# Reshaping a helical minibinder against a head-tail adaptor protein

The surface that this binder covered on the head-tail adaptor protein was a patch of strands and loops, mixing aromatic side chains with arginines, lysines and methionines. All the complexes were predictions, and every effect on binding was read from their computed scores, not measured.

The target: MNTRKMTERITFFSKTGKQNEDGETIEPISTDVYSCWAEVSGMTVRDFKTLSGLETGKDTKVFVIRYHPKPPFDNSMYIRFRGTDYKITEIHVDHADKEYISVKAITI

The starting binder, 74 residues long: MEATYRRIRRKRRYSRRDLRVLRRLQREADRRRRAAAADRSLSEPERDRRVWGYWDLFYSFKNLYDRAAAQLAQ

A model of the two together, with the target as the first chain:
Amino acid sequence: MNTRKMTERITFFSKTGKQNEDGETIEPISTDVYSCWAEVSGMTVRDFKTLSGLETGKDTKVFVIRYHPKPPFDNSMYIRFRGTDYKITEIHVDHADKEYISVKAITI
Amino acid sequence: MEATYRRIRRKRRYSRRDLRVLRRLQREADRRRRAAAADRSLSEPERDRRVWGYWDLFYSFKNLYDRAAAQLAQ
Repeated sequence: MNTRKMTERITFFSKTGKQNEDGETIEPISTDVYSCWAEVSGMTVRDFKTLSGLETGKDTKVFVIRYHPKPPFDNSMYIRFRGTDYKITEIHVDHADKEYISVKAITI
Repeated sequence: MEATYRRIRRKRRYSRRDLRVLRRLQREADRRRRAAAADRSLSEPERDRRVWGYWDLFYSFKNLYDRAAAQLAQ
């Protein structure tokens, strides 16, 4: 059986503003939304010492999961992977092949 | 399927019988996924929900199989 190696577990979660008794937003509340198996690949830009000392050590990852025609997550959300949080930057759903969704996210 | 998977997953050492059981579970999840995908009597949301659920089970069984096989090969 030929299939992608979905060996990593990831969790999609949202952050909503936590308010005190005075109605002021003080700390975000994280709410887990959806967990699934994923294939994870890394993409890191490490050019800060070459380009005038600009720091580019943030980690960008692509998470590939099985297709959902109506995913329970969106671009406003985050991914937790191996204890690190990532902000979703792009979601690509392949409606033609209906096999995978690719999610790009960057470390917070 | 899930109860059997969870019992095997908790073990400290896996056996070759566990490999055979996990392979059987993988094939069953795959069979049920394909059957759900082809079931035109289901609404699209229900079909999609079942297909996704069986994909989740399939990878759970496969990943545990691969872990158990790696342990037995040591």

The binder faced this patch mainly with its third helix. As we go, I will always mark target residues as such; all others are the binder's. Each candidate was built on the best design so far, the parent, and compared with it.

## Glu45, Asp60 and Leu69

We begin in helix 3, where glutamate in place of Pro45, aspartate in place of Ser60 and leucine in place of Ala69 proved inferior by the score. Positions 45 and 69 made no steady contact before or after, and Asp60 kept serine's hydrogen bond to target Trp37. Tyr59 lost its hydrogen bond to target Arg66, though no single replacement could be blamed.

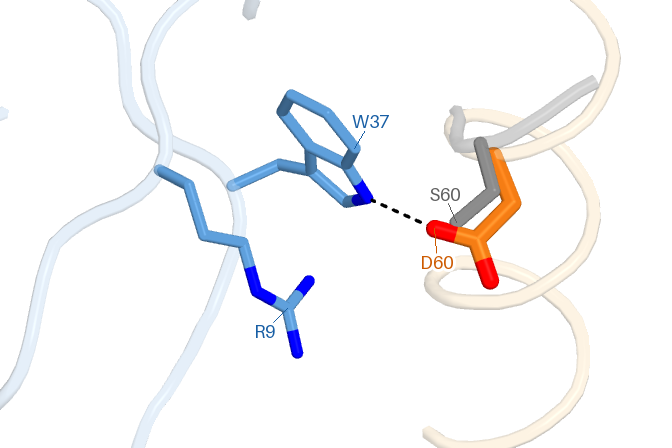
Aspartate (new, orange) in place of Ser60 (old, gray), with target Arg9 and Trp37 (blue). The close-ups each come from a single predicted structure, whose polar contacts are dashed; a bond that most other predictions lack is treated as absent in the text.

## Val59 and Met60

Valine in place of Tyr59, with methionine in place of Ser60, was far inferior, and the binder could not be placed reliably. Tyr59 had lain against target Met6, Trp37 and Arg66, a span probably too wide for valine.

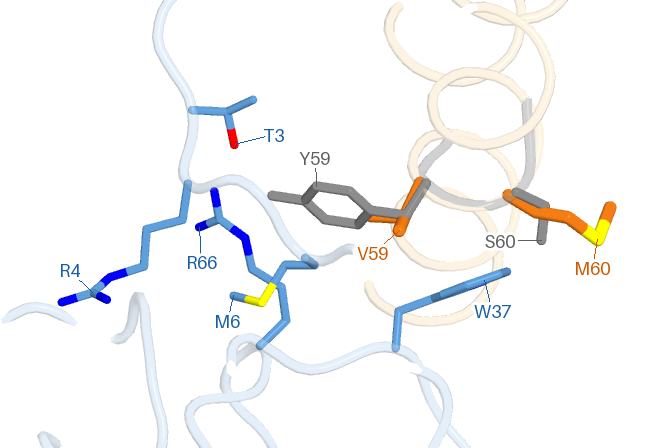
Val59 and Met60 overlaid on the parent's pose, near target Met6, Trp37 and Arg66.

## Met52 and Tyr55

Methionine in place of Trp52 and tyrosine in place of Trp55 gave a far inferior candidate with no dependable structure. Trp52 had touched target Tyr34, Cys36, Ile65, Arg66 and His68, and Trp55 had also met that arginine. Shrinking both may have removed too much packing.

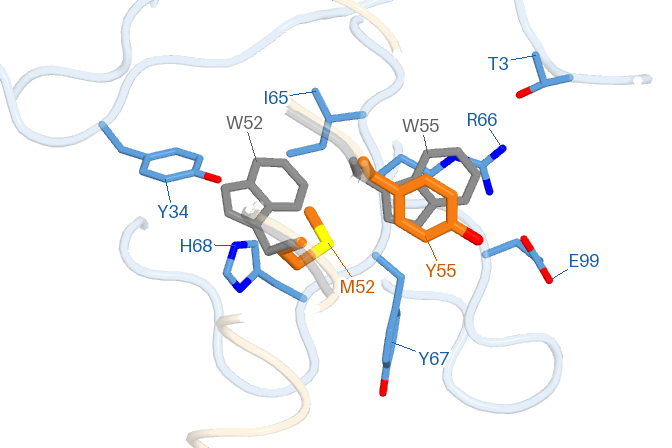
Met52 and Tyr55 on the parent's pose, near target Tyr34, Arg66 and His68.

## Thr30, Val34 and Leu63

Next came threonine in place of Asp30, valine in place of Arg34 and leucine in place of Asn63, far inferior by the score. The binding geometry became uncertain. In helix 2, Asp30 had touched target Met1, while Arg34 had no steady partner. Asn63 had hydrogen-bonded to the backbone of target Met6, which leucine's side chain could not do.

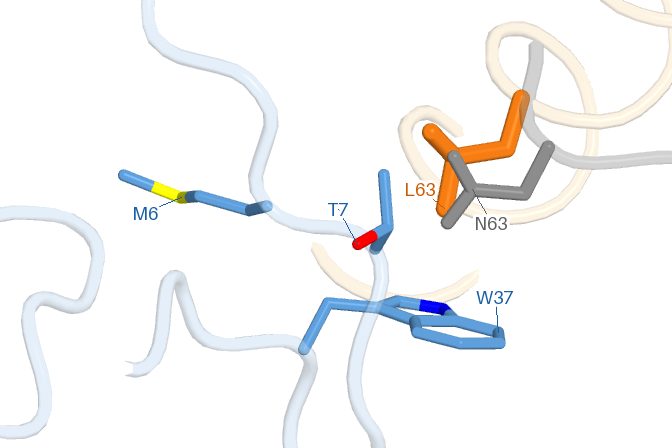
Leucine in place of Asn63, near target Met6, Thr7 and Trp37.

## Arg56, Ser59 and Gly60

Arginine in place of Asp56, serine in place of Tyr59 and glycine in place of Ser60 were also far inferior, yielding no trustworthy complex. Asp56 had formed a salt bridge with target Arg9. Charge repulsion there, the lost ring and glycine's tendency to loosen helices were all plausible causes.

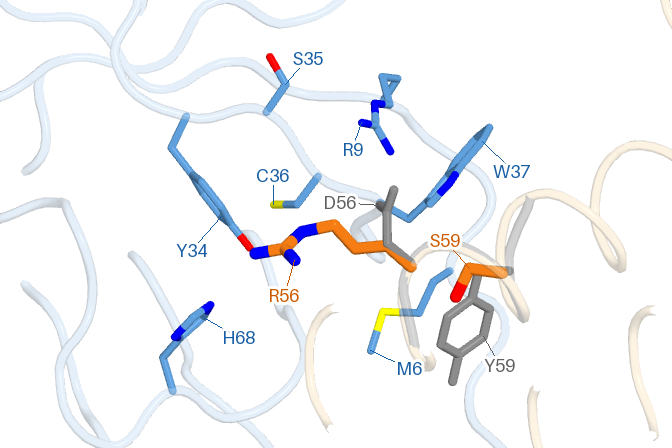
Ser59 and Arg56 on the parent's pose, near target Met6, Arg9 and Trp37.

## His56 and Arg62

With histidine in place of Asp56 and arginine in place of Lys62, the candidate was inferior and its placement doubtful. Lys62 had only grazed target Thr3, so losing the charge opposite target Arg9 seemed the likelier cause.

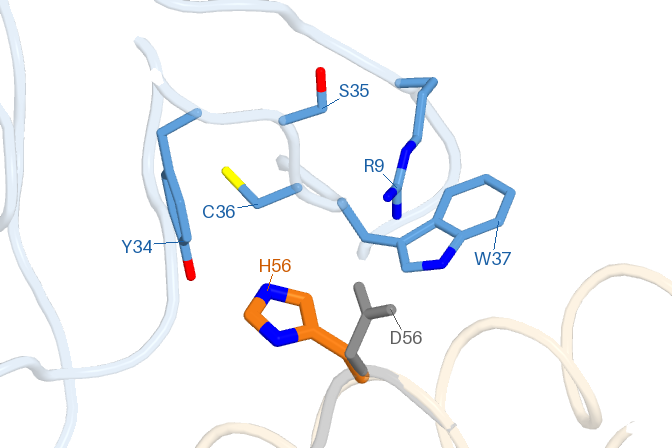
His56 on the parent's pose, near target Arg9.

## Asp60 and Asp63

Aspartate in place of both Ser60 and Asn63 was far inferior, with no reliable fit. The originals had hydrogen-bonded to target Trp37 and the target Met6 backbone, respectively. Perhaps position 63 needed a hydrogen-bond donor, which aspartate lacked.

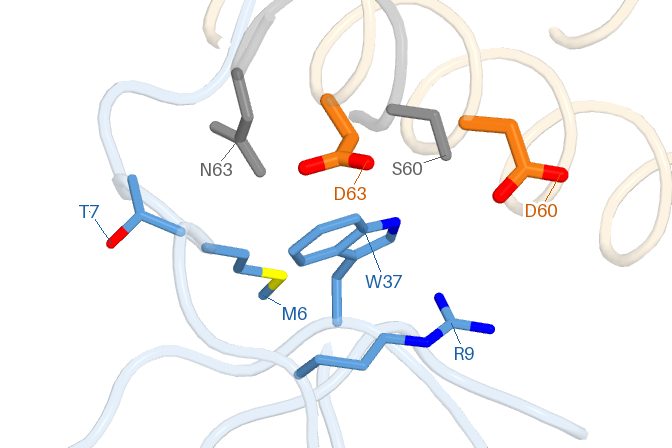
Asp63 and Asp60 near target Met6, Arg9 and Trp37.

## Gly30, Phe55 and Glu63

Glycine in place of Asp30, phenylalanine in place of Trp55 and glutamate in place of Asn63 made a far inferior candidate. The old residues had met target Met1, Arg66 and Met6, and the uncertain model could not show which change mattered.

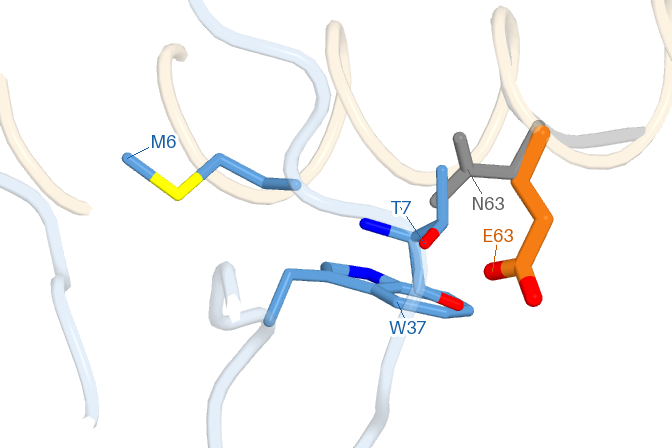
Glu63 on the parent's pose, near target Met6 and Trp37.

## Met34 and His63

Methionine in place of Arg34, with histidine in place of Asn63, was far inferior by the score and left the complex unresolved. Only Asn63 had held a steady contact, so histidine's ring may have suited the bond to the target backbone poorly.

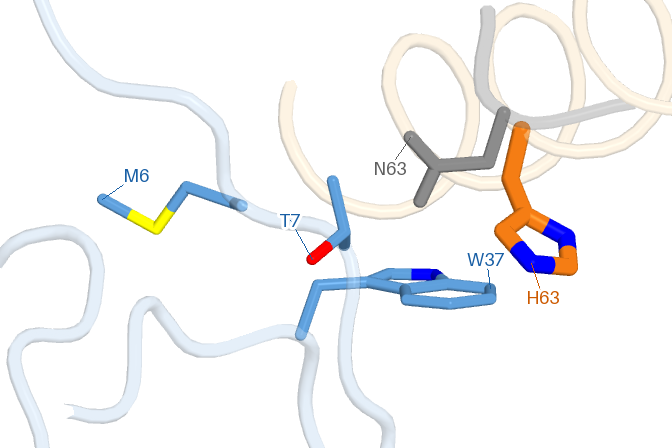
Histidine in place of Asn63, near target Met6 and Trp37.

## Phe48 and Met52

Phenylalanine in place of Asp48 and methionine in place of Trp52 came out far inferior, without a credible placement. Asp48 had rested on target Pro69, and Trp52 had hydrogen-bonded to target His68, so the fit along that loop may have suffered.

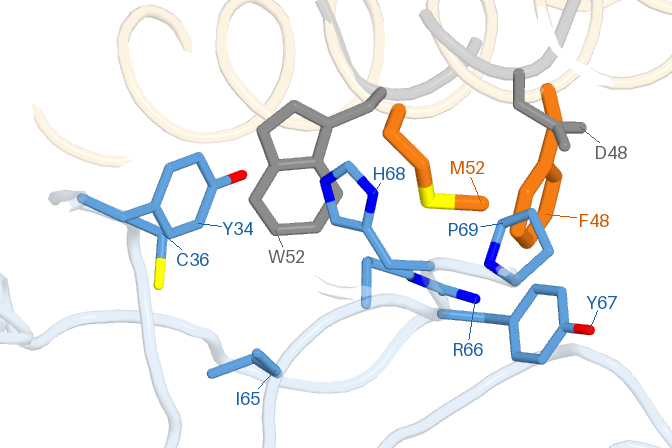
Met52 and Phe48 on the parent's pose, near target His68 and Pro69.

## Leu52, Tyr58 and Asp60

Leucine in place of Trp52, tyrosine in place of Phe58 and aspartate in place of Ser60 were superior by the score, and this candidate became the parent. Leu52 packed only against target His68, position 58 traded target Met1 for a glancing touch on target Thr3, and Asp60 kept the bond to target Trp37.

Elsewhere, Tyr59 lost its hydrogen bond to target Arg66, but Glu44 and Asp48 both gained salt bridges to target Lys98. Those pairs may have outweighed the lost contacts, though no one replacement could take the credit.

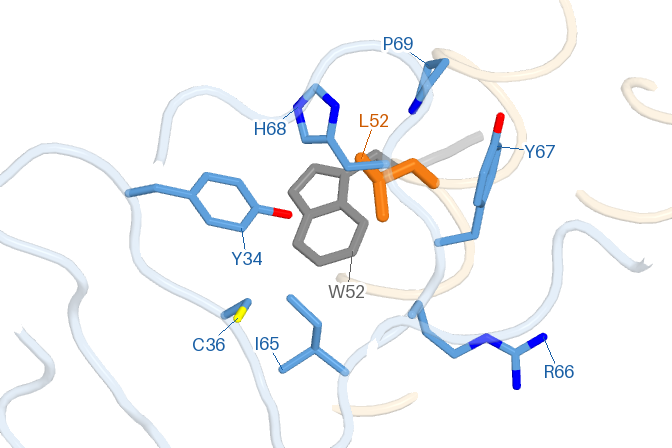
Leucine in place of Trp52, near target Tyr34, Arg66 and His68.

## Glu9 and Glu45

Glutamate in place of both the binder's Arg9 and Pro45 gave a superior candidate, and both were carried forward. Position 9, in helix 1, had no steady contact either way. Glu45, unlike proline, formed a salt bridge with target Lys70, a plausible source of the gain. It had made no such contact in the first candidate, so its surroundings apparently mattered.

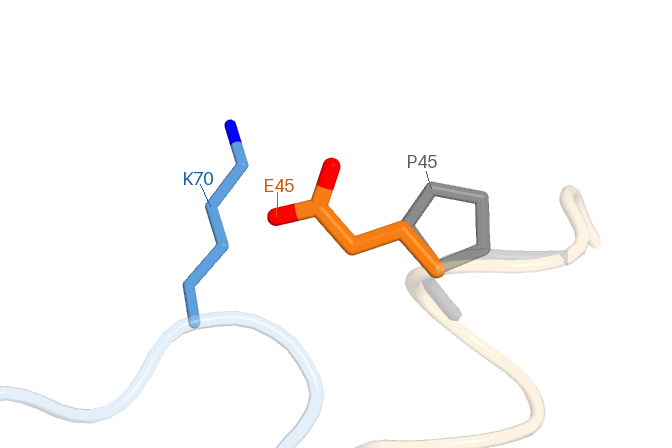
Glutamate in place of Pro45, beside target Lys70.

## Ile44 and Trp59

Isoleucine in place of Glu44, with tryptophan in place of Tyr59, was far inferior, leaving the binder's position unclear. Isoleucine could not keep the salt bridge to target Lys98, and the larger ring may have fitted differently against target Met6 and Trp37.

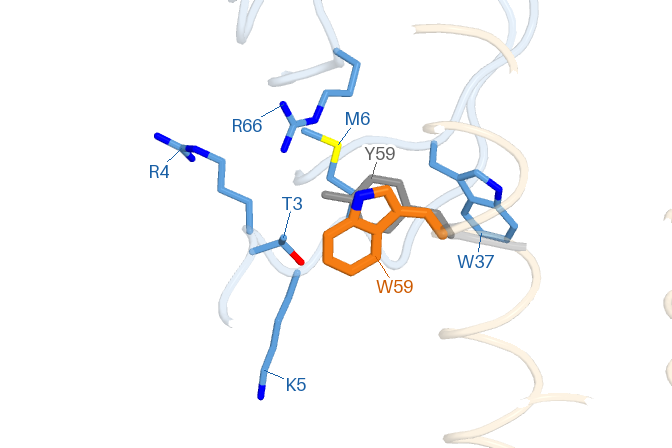
Trp59 on the parent's pose, near target Met6 and Trp37.

## Leu49 and Glu66

With leucine in place of Arg49 and glutamate in place of Asp66, the candidate was superior and took over as parent. Arginine had only brushed target Pro69, whereas leucine settled against it, probably a better match for that nonpolar ring. Position 66 still lacked a steady partner.

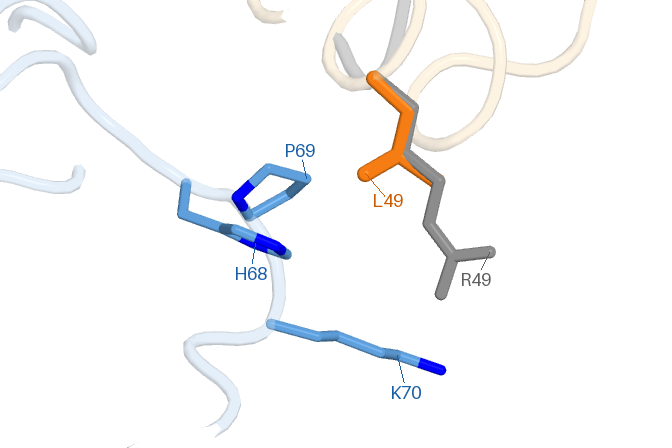
Leucine in place of Arg49, near target His68, Pro69 and Lys70.

## Leu45, Phe58 and Asp66

Leucine in place of Glu45, phenylalanine in place of Tyr58 and aspartate in place of Glu66 were about level by the score, so the parent stayed. Leu45 gave up the salt bridge but lay against target Pro69 and Lys70, perhaps a fair exchange. Tyr58 had by now reached target Met1, while Phe58 only skimmed target Thr3. Position 66 remained free.

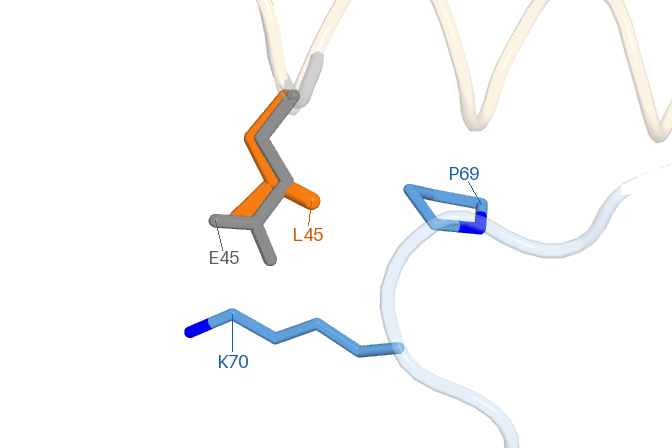
Leucine in place of Glu45, near target Pro69 and Lys70.

## Glu56 and Leu60

Glutamate in place of Asp56 and leucine in place of Asp60 proved far inferior, with no dependable complex. Glutamate kept the charge but may have been too long for pairing with target Arg9, and leucine could not hydrogen-bond to target Trp37.

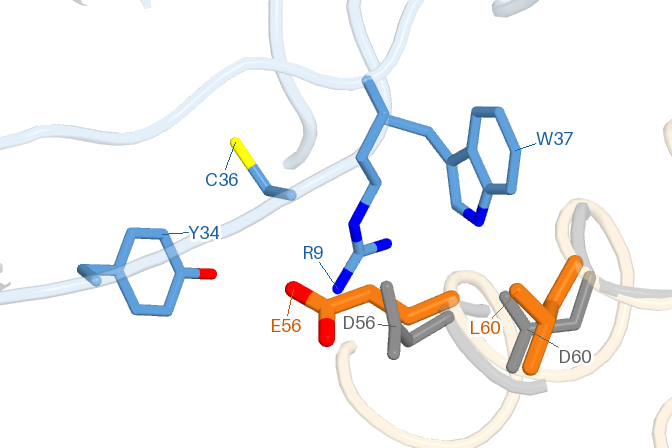
Glu56 and Leu60 on the parent's pose, near target Arg9 and Trp37.

## Glu52 and Glu58

Glutamate in place of both Leu52 and Tyr58 was far inferior and left the binding arrangement in doubt. The parent's Leu52 had packed against target Arg66 and His68, and Tyr58 against target Met1. Even on this basic surface, charge apparently could not stand in for that packing.

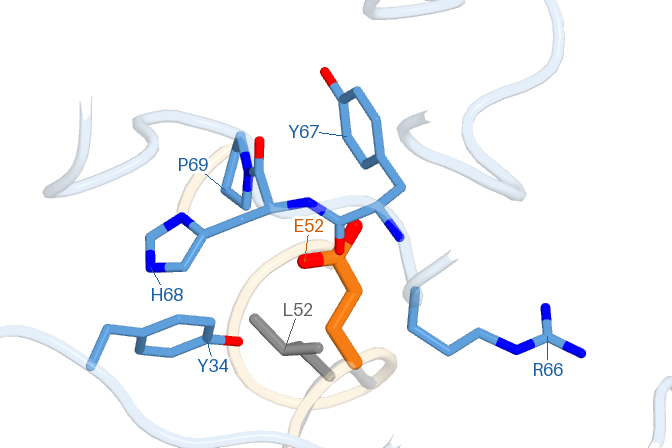
Glu52 on the parent's pose, near target Arg66 and His68.

## Leu45, Gln55 and Met59

Leucine in place of Glu45, glutamine in place of Trp55 and methionine in place of Tyr59 were far inferior by the score, and the binder shifted. Position 45 traded target Lys70 for target Pro69. Position 55 kept target Arg66 but lost target Met1 and Thr3, while Met59 touched target Thr3, Met6 and Trp37. Asp48 and Leu52 stopped packing against target Lys98 and Arg66, respectively, suggesting that the two aromatic side chains had helped seat the helix.

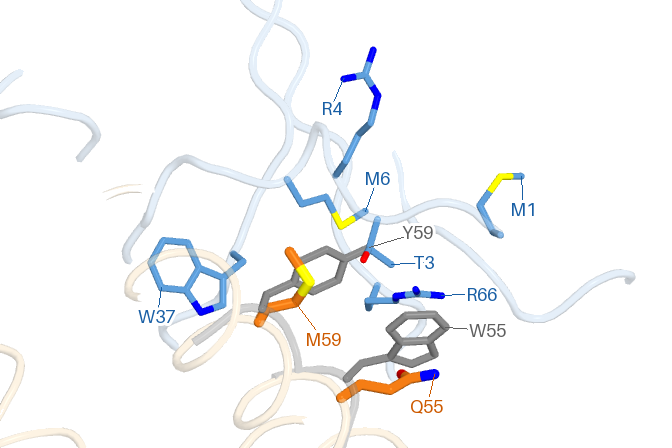
Met59 and Gln55 near target Met1, Met6, Trp37 and Arg66.

## Trp59 and Val63

Tryptophan in place of Tyr59, with valine in place of Asn63, was inferior. Trp59 added target Arg4, Lys5 and Thr7 to tyrosine's contacts, Val63 lay against target Thr7 and Trp37, and Glu45 gained target Pro69. Yet the hydrogen bond to the target Met6 backbone was gone, a loss that may have outweighed the extra packing.

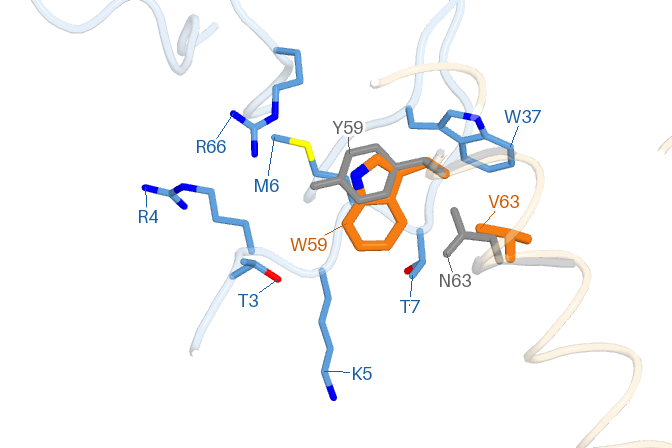
Trp59 and Val63 near target Met6, Thr7 and Trp37.

## What the target wanted

The best design was the candidate that added Leu49 and Glu66 to the earlier Glu9, Glu45, Leu52, Tyr58 and Asp60. It was far superior to the start by the score, and its interface was predicted with confidence.

Its sequence: MEATYRRIERKRRYSRRDLRVLRRLQREADRRRRAAAADRSLSEEERDLRVLGYWDLYYDFKNLYERAAAQLAQ

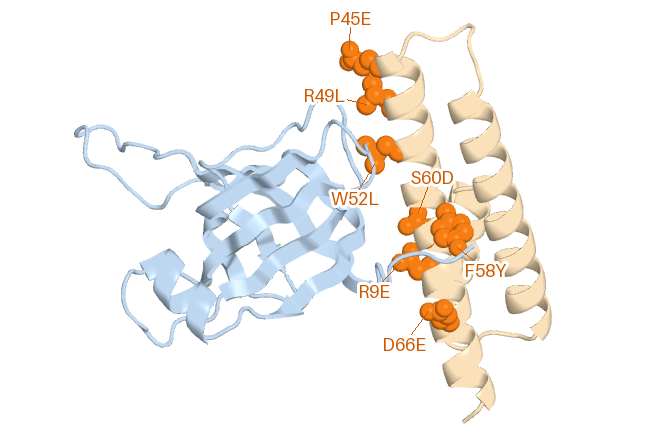
The final complex, with the target pale blue, the binder pale orange and the changed side chains as orange spheres.

So what should we take away? Because replacements always came in groups, the lessons for single positions are inferences. The predictions favored a third helix whose acids faced the target's bases: Glu44 and Asp48 at target Lys98, Glu45 at target Lys70, and Asp56 at target Arg9. Position 45 also seemed to tolerate leucine.

Among those charges, they favored nonpolar packing, with Leu49 on target Pro69 and Leu52 on target Arg66 and His68. The aromatic Trp55 and Tyr59 together covered target Met1, Thr3, Met6, Trp37 and Arg66, with either tyrosine or phenylalanine at 58. Farther along, they favored small hydrogen-bonding side chains: aspartate or serine at 60 for target Trp37, and asparagine at 63 for the target Met6 backbone.

The predictions went against candidates that replaced Trp55, Asp56, Tyr59 or Asn63, made positions 44, 48 or 60 nonpolar, or put acids at 52 and 58 together. A larger side chain with more contacts was no guarantee of better predicted binding.